# Stepwise edits to a nanobody against a Fusobacterium phage protein

The target was the putative lactococcus phage M3 protein from Fusobacterium.

Target sequence: MRKRIDPQELVGKEFENKIGEKFKIVKYLFKEKTNHCFDVEFLETKNIQLGTLNQIRNGTCIDVVQKKKMKRLQRELDLRKRNRLVKQAKNVCHVPNNLKEKNVLAIDLSTTSTGIAYSQKGEIVRWKTIKAEDKDFRKRGAKIIEELVKILKKGKIDFVVLEDVYLGLNSSVLTMLSEVRGMLTYPLVKLNIDILIVPPVLWKHRIEGVPFHREEQKEFMMKKFLEYTGENPDSDDVADAYMMLRACLED

Starting nanobody, numbered sequentially along the chain: EVQLLESGGGEVQPGGSLRLSCAASGFTISDYGMSWYRQAPGKQREWVSTITRKGETAYAESVKGRFTISRDNAKNTLYLQMSSLRAEDTAVYYCAKLPRGDFDDLDGGPSRHYWGQGTLVTVKP

Backbone model:
């Protein structure tokens, strides 16, 4: 049986939320349906804001002033990290300035869904998603590589751009992607096709307006793909391949 | 061979409306994605709207709900209906033919971006 409480009895009491912020109830305001609403004052910031009894009891009454400050600080730290990674990438990867003069294939390689984009005379004029299914990633990768080799053997590609593997992947995934990249590198060498391996942070830096958060980047690239091609992409992989090639064609 | 000729620009008061036209020749507009772009003085050319080969439409956030892209395949003409115009909409508006992505024929001539000469839209302050 639930105790009925007098919300005025809570006035003056101190609480701590899940992230350690201390506050007190300074005034009872009203009841909305079954939820009592209070003015609460956070002891560190002196910020007074609305808190519900449920928020107070479950520890989710968070100082809005401090939350806004922490979001701004996190954004500043993320930007500094990205700028450092771009500087490091520029030291080890140089995007050639003559790709507009070449027939270039950009490949966003994976074991299940691979995006490709092709440029001729500096203009991106073809793109495609290549998919494969198999429980065994090596068989899946081989199917994708077989399709890529058919394209490469047409003799119309002078240069290939590959996205470098993301080092934040767990070692199992990194190993798997490296094996599949090796399957592709062999025919590229045999066909005398020049290769650029470009870090994601570097090519994305060349594009204006790319969001800081990875989750938003996929939507951004798909919208830019539609803007530039007049087609909805059938995968985020083809949008990434297209945008990577566009970034490498620009100075 | 490919030509795009924009028309319908002019001066308009804030809140007013204009309809831009782009007459296309040398290709069939329903076979390609078509777009409008704009360039304000001293700024980079920016995307405004796209209509896909299938007739799907997309808009820049700044014009969503105010502008409508459409086409008349029989007249081979692209349109941009603009309403609730604002001073920041002042720009030269360009019609664009977008490339067509298909890997079946690498030997075919590439589909390229083509641009019209533009039509000036001025929204009075």

All structures and binding outcomes described here were predicted by computer, and none was measured.

## Step 1: R112->Y

Binder R112, in CDR3, formed a salt bridge with target E123. Its replacement by tyrosine was predicted to be neutral, and the starting sequence remained the working design. The ring lay against target E123 and V125, and binder L106 gained contact with target R126. This packing may have offset the lost charge pair.

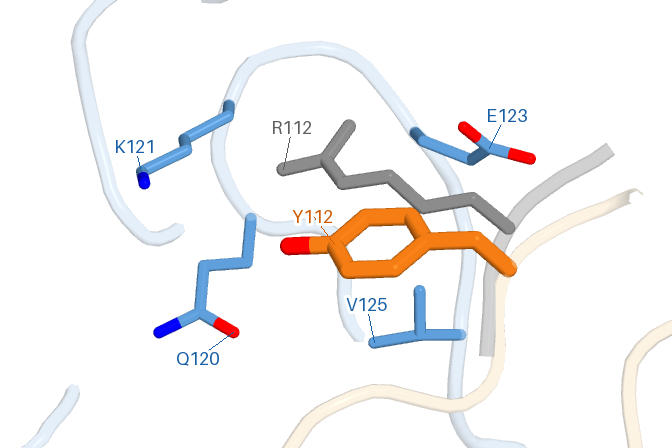
R112->Y beside target Q120, K121, E123 and V125, with the old side chain gray, the new one orange and target residues blue. Here and below, any dashes link polar atoms that lie close in one sampled model; the text goes by what most predictions agree on, which may be fewer bonds.

## Step 2: R112->P

The same arginine, still paired with target E123, was changed to proline. This variant scored below the working design and was dropped. P112 could not be placed reliably, so no contacts explained the result. Proline restricts the backbone and may have distorted CDR3.

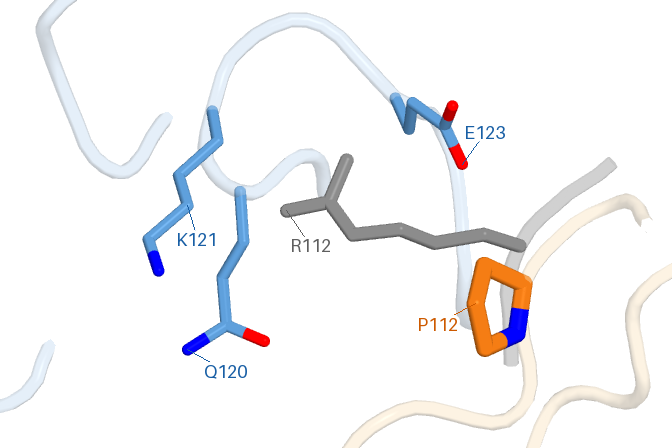
R112->P with target Q120, K121 and E123.

## Step 3: P110->Y

Tyrosine replaced binder P110, a CDR3 residue with no consistent target contact. The edit was predicted to boost binding and entered the working design. Y110 rested against target Q120 and V125, and binder G108 gained a backbone hydrogen bond to target R126. The broad ring probably covered surface that proline could not reach.

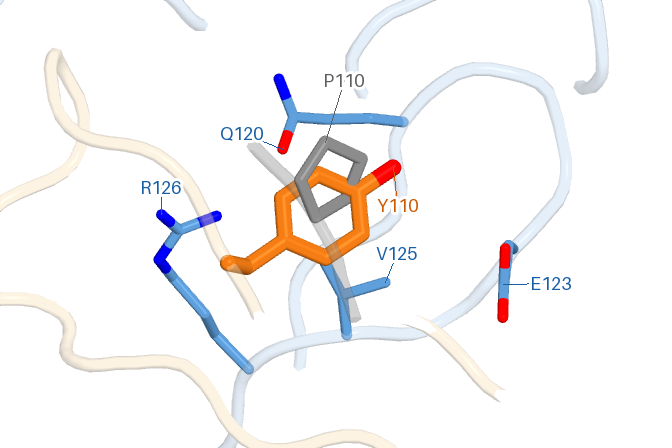
P110->Y with target Q120, E123, V125 and R126.

## Step 4: Y110->M

The newly installed Y110, lying against target Q120 and V125, was exchanged for methionine. The variant was predicted to bind more weakly, so tyrosine stayed. M110 held no lasting contact, although binder D107 gained a hydrogen bond to target Q120. This patch of strand seemed to suit a flat ring better than a flexible chain.

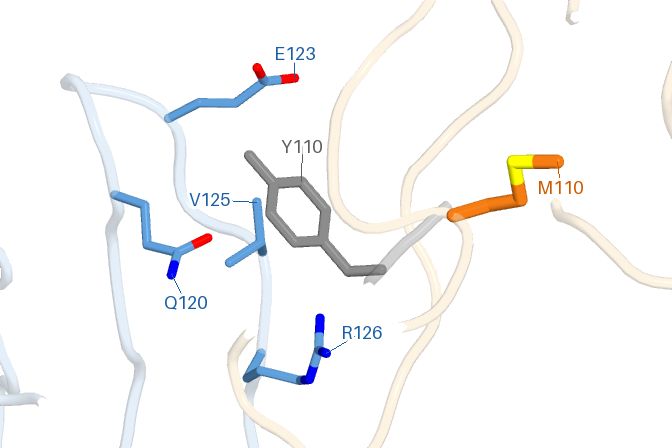
Y110->M with target Q120, E123, V125 and R126.

## Step 5: I51->Y

In CDR2, binder I51 only grazed target G230. Tyrosine here was predicted to be harmful and was not kept. Y51 found no stable partner, and the backbone hydrogen bond from binder G108 to target R126 disappeared. This position usually faces a nanobody's core, so the extra bulk may have disturbed the binding loops indirectly.

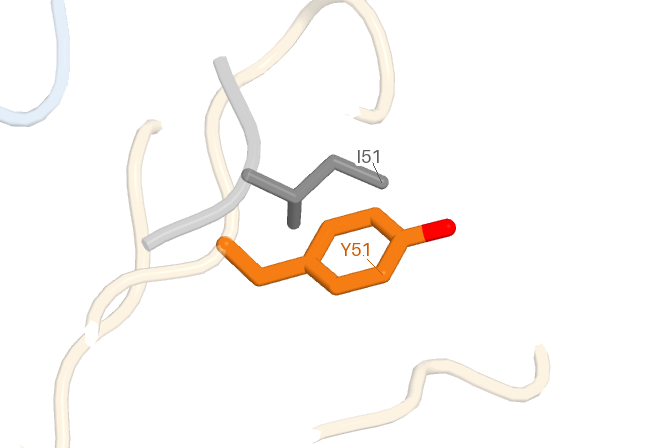
I51->Y, with no target residue near enough to be drawn.

## Step 6: H113->S

Binder H113, in CDR3, was by now only in marginal contact with target E123. Substituting serine was predicted to be beneficial, and the edit was carried forward. S113 hydrogen-bonded to target E123 through both backbone and side chain, while binder D104 gained a salt bridge with target K128. A small hydroxyl side chain probably let the loop settle closer.

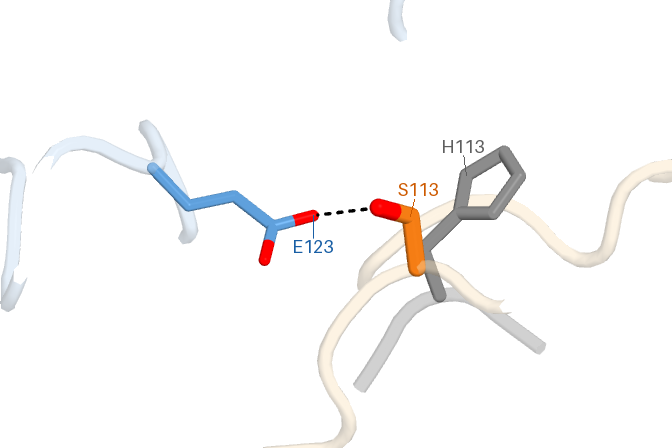
H113->S with target E123.

## Step 7: S113->Y

Binder S113, hydrogen-bonded to target E123, was next enlarged to tyrosine. The result scored far below the working design and was discarded. Y113 leaned on target E123 and hydrogen-bonded to target Y242 and the backbone of target Y228, and binder P99 met target W127. However, binder G101, D104 and L106 lost their respective contacts with target V125, K128 and R126. The ring apparently won its contacts by displacing other parts of CDR3.

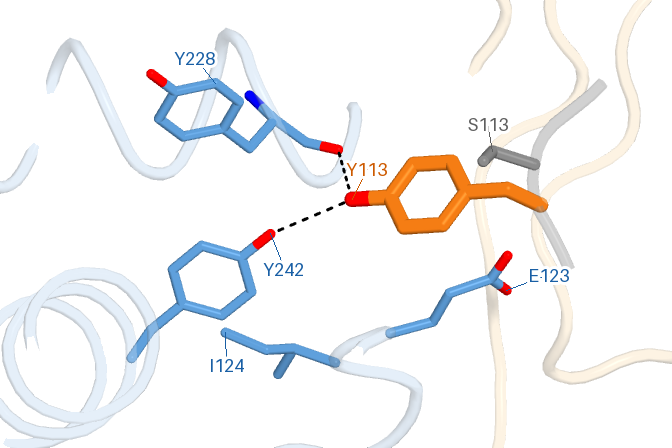
S113->Y with target E123, I124, Y228 and Y242.

## Step 8: T52->N

Asparagine replaced binder T52, which sat against target G230 from CDR2. This was predicted to diminish binding greatly, and threonine was retained. N52 scarcely reached the glycine, and binder G101, D104 and G108 lost their bonds to target V125, K128 and R126. Threonine's compact, branched shape may have fitted this target loop and helped position the whole binder.

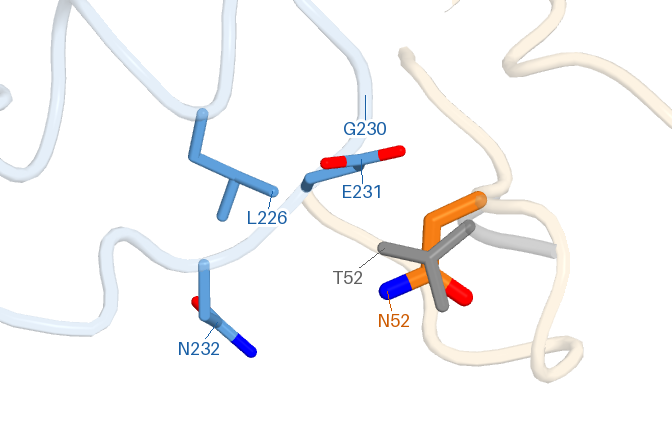
T52->N with target L226, G230, E231 and N232.

## Step 9: L106->Y

Binder L106, in CDR3, nestled among target Y118, R126, K154 and K156. With tyrosine there, the nanobody was predicted to bind more weakly, and the edit was rejected. Y106 merely brushed target R126, while binder D107, G108 and Y110 lost contacts with target K156, R126 and V125, respectively. The site probably could not accommodate a rigid ring.

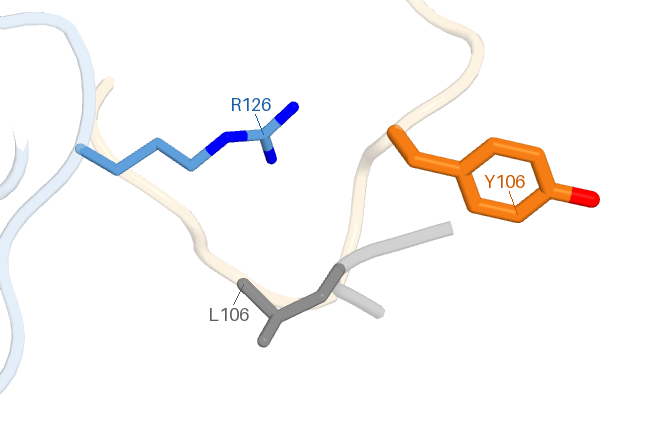
L106->Y with target R126, the old binder superimposed on the new pose.

## Step 10: D104->M

Binder D104, the CDR3 partner in a salt bridge with target K128, became methionine. The edit was predicted to be strongly deleterious and was set aside. M104 made no persistent contact. Binder P99 shifted from target V125 to W127, and binder S111 bonded to target R126, but binder G101 and G108 lost their backbone hydrogen bonds. Aspartate may have both complemented the nearby lysines and supported the loop's shape.

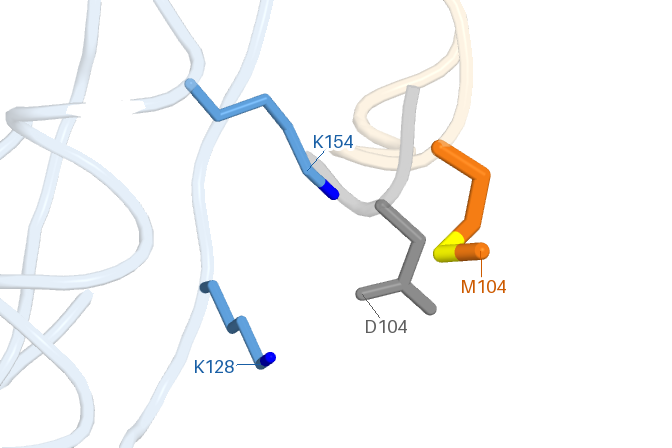
D104->M with target K128 and K154.

## Step 11: D102->Q

Glutamine was tried at binder D102, a CDR3 residue with a backbone hydrogen bond to target R126. It scored below the working design, which kept aspartate. Q102 preserved that bond, but the links from binder D104 to target K128 and from binder G108 to target R126 were lost. The short acidic side chain possibly helped organize the loop.

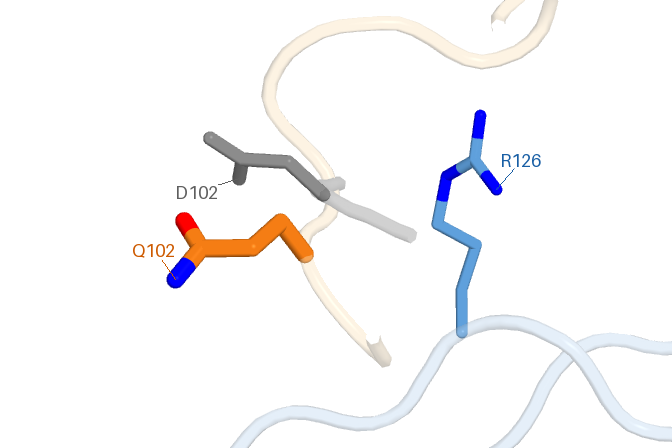
D102->Q with target R126.

## Step 12: S113->D

Aspartate took the place of binder S113, the hydrogen-bonding partner of target E123. The change was predicted to be very harmful, so serine remained. The model gave no trustworthy placement for D113. Repulsion between neighboring carboxylates was a plausible cause, though no contacts could confirm it.

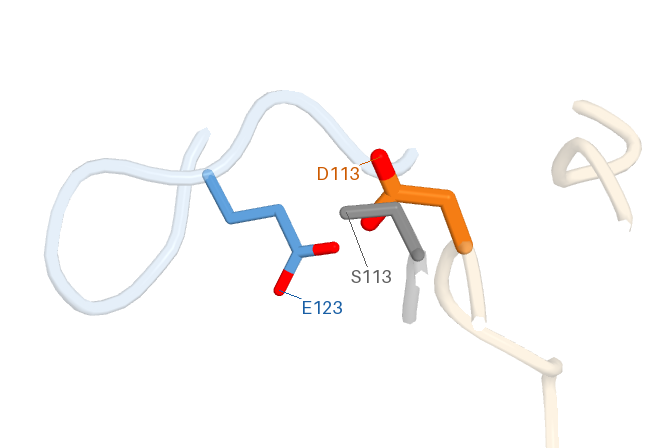
S113->D with target E123.

## Step 13: R112->S

Binder R112, which at this stage only skimmed target E123, was shortened to serine. The edit was predicted to be harmless but offered no clear gain and was not adopted. S112 stayed equally peripheral, and binder D104 gained a backbone hydrogen bond to target K154. A positive charge here therefore seemed dispensable.

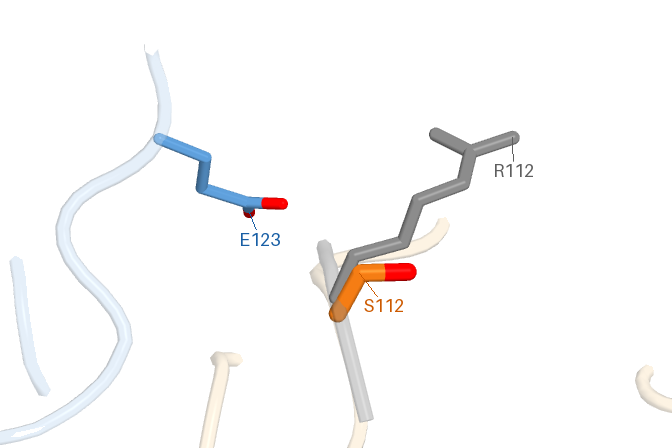
R112->S with target E123.

## Step 14: L106->M

Methionine replaced binder L106 in its site among target Y118, R126, K154 and K156. This variant was predicted to bind more tightly and became the working design. M106 kept the same neighbors, binder P99 reached target E123, and binder R100 formed a salt bridge with target E231. Meanwhile, binder D104, G108 and Y110 gave up interactions with target K128, R126 and Q120. The unbranched chain may have fitted the site more comfortably, allowing CDR3 to resettle.

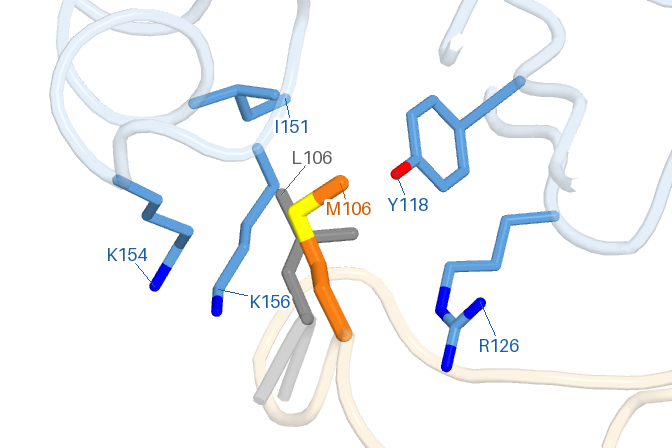
L106->M with target Y118, R126, I151, K154 and K156.

## Step 15: G108->L

Binder G108, in CDR3 and now only lightly touching target R126, was changed to leucine. Binding was predicted to diminish, and glycine stayed. L108 did not engage the target consistently. Binder Y110 regained target Q120 and V125, but binder R100 and D107 lost their salt bridges with target E231 and K156. The loop may have needed glycine's flexibility.

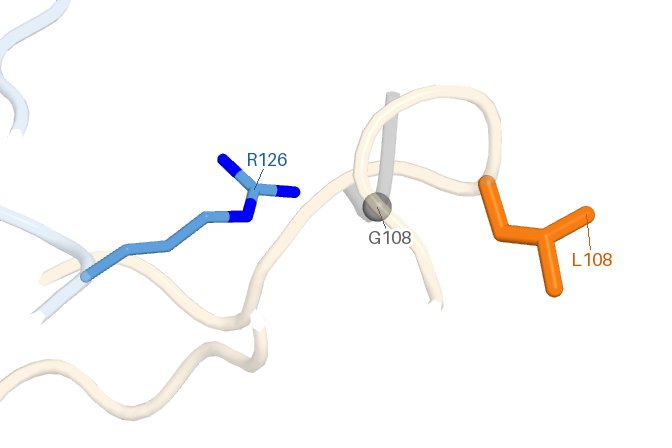
G108->L with target R126.

## Step 16: F103->Y

Binder F103, in CDR3, occupied a pocket formed by target L105, I116, Y118, R126, W127, K128 and I151. Changing it to tyrosine added a hydroxyl group. This was predicted to be highly deleterious, and phenylalanine was kept. Y103 retained only target R126. Binder T50 and G101 gained contacts with target G230 and W127, while binder P99 and R100 lost theirs. The largely hydrophobic pocket probably had neither room nor a partner for the hydroxyl.

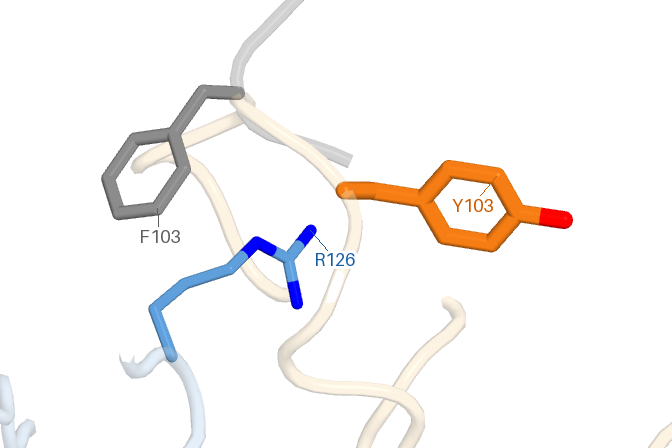
F103->Y with target R126, the old binder superimposed on the new pose.

## Step 17: A58->Q

Binder A58, in CDR2 and touching target L226, was lengthened to glutamine. The variant scored about level with the working design, which was left unchanged. Q58 still lay against target L226, now joined by binder T52. The position seemed to have spare room without rewarding the longer side chain.

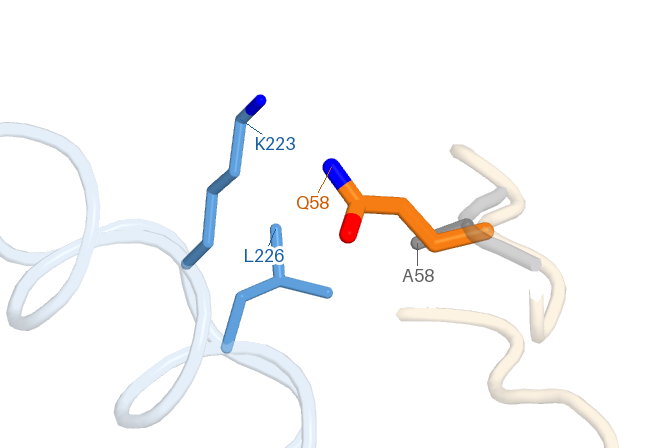
A58->Q with target K223 and L226.

## The final design and what the predictions favored

The best design combined P110->Y, H113->S and L106->M. It scored far above the starting nanobody, and its interface was modelled with confidence.

Final sequence: EVQLLESGGGEVQPGGSLRLSCAASGFTISDYGMSWYRQAPGKQREWVSTITRKGETAYAESVKGRFTISRDNAKNTLYLQMSSLRAEDTAVYYCAKLPRGDFDDMDGGYSRSYWGQGTLVTVKP

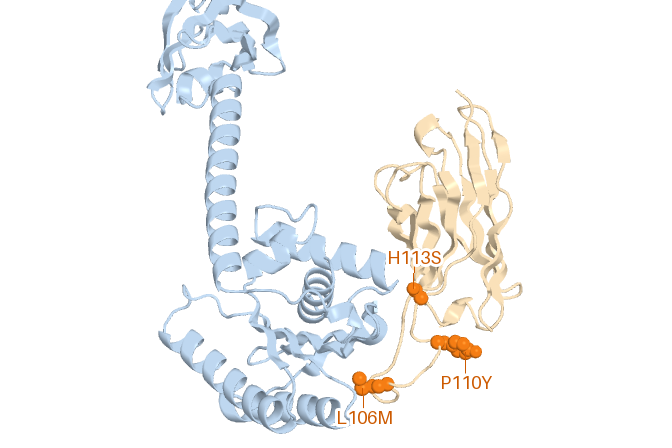
The final complex, with the target pale blue, the binder pale orange and side chains that differ from the start shown as orange spheres.

CDR3 carried most of the modelled interface. Binder F103 filled the hydrophobic pocket, backbone hydrogen bonds tied binder G101, D102 and D105 to the target strand at V125 and R126, and binder D107 paired with target K156. Binder W47 and CDR2 covered a second patch, from target L226 to N232, where binder R53 and R100 met target E231.

Among the residues tried in the binder, the predictions favored phenylalanine at 103, a flexible nonpolar chain at 106, tyrosine at 110, a small uncharged hydrogen-bond donor at 113 and threonine at 52. They also favored keeping I51, D102, D104 and G108, whose effects may have been partly indirect. Position 58 tolerated glutamine, and 112 tolerated tyrosine or serine.

The predictions disfavored tyrosine at binder positions 51, 103, 106 and 113, proline at 112, and a negative charge at 113, facing target E123. Overall, they favored side chains that fitted their sites while leaving CDR3 paired with the target strand, since new contacts did not compensate when that pairing was disrupted.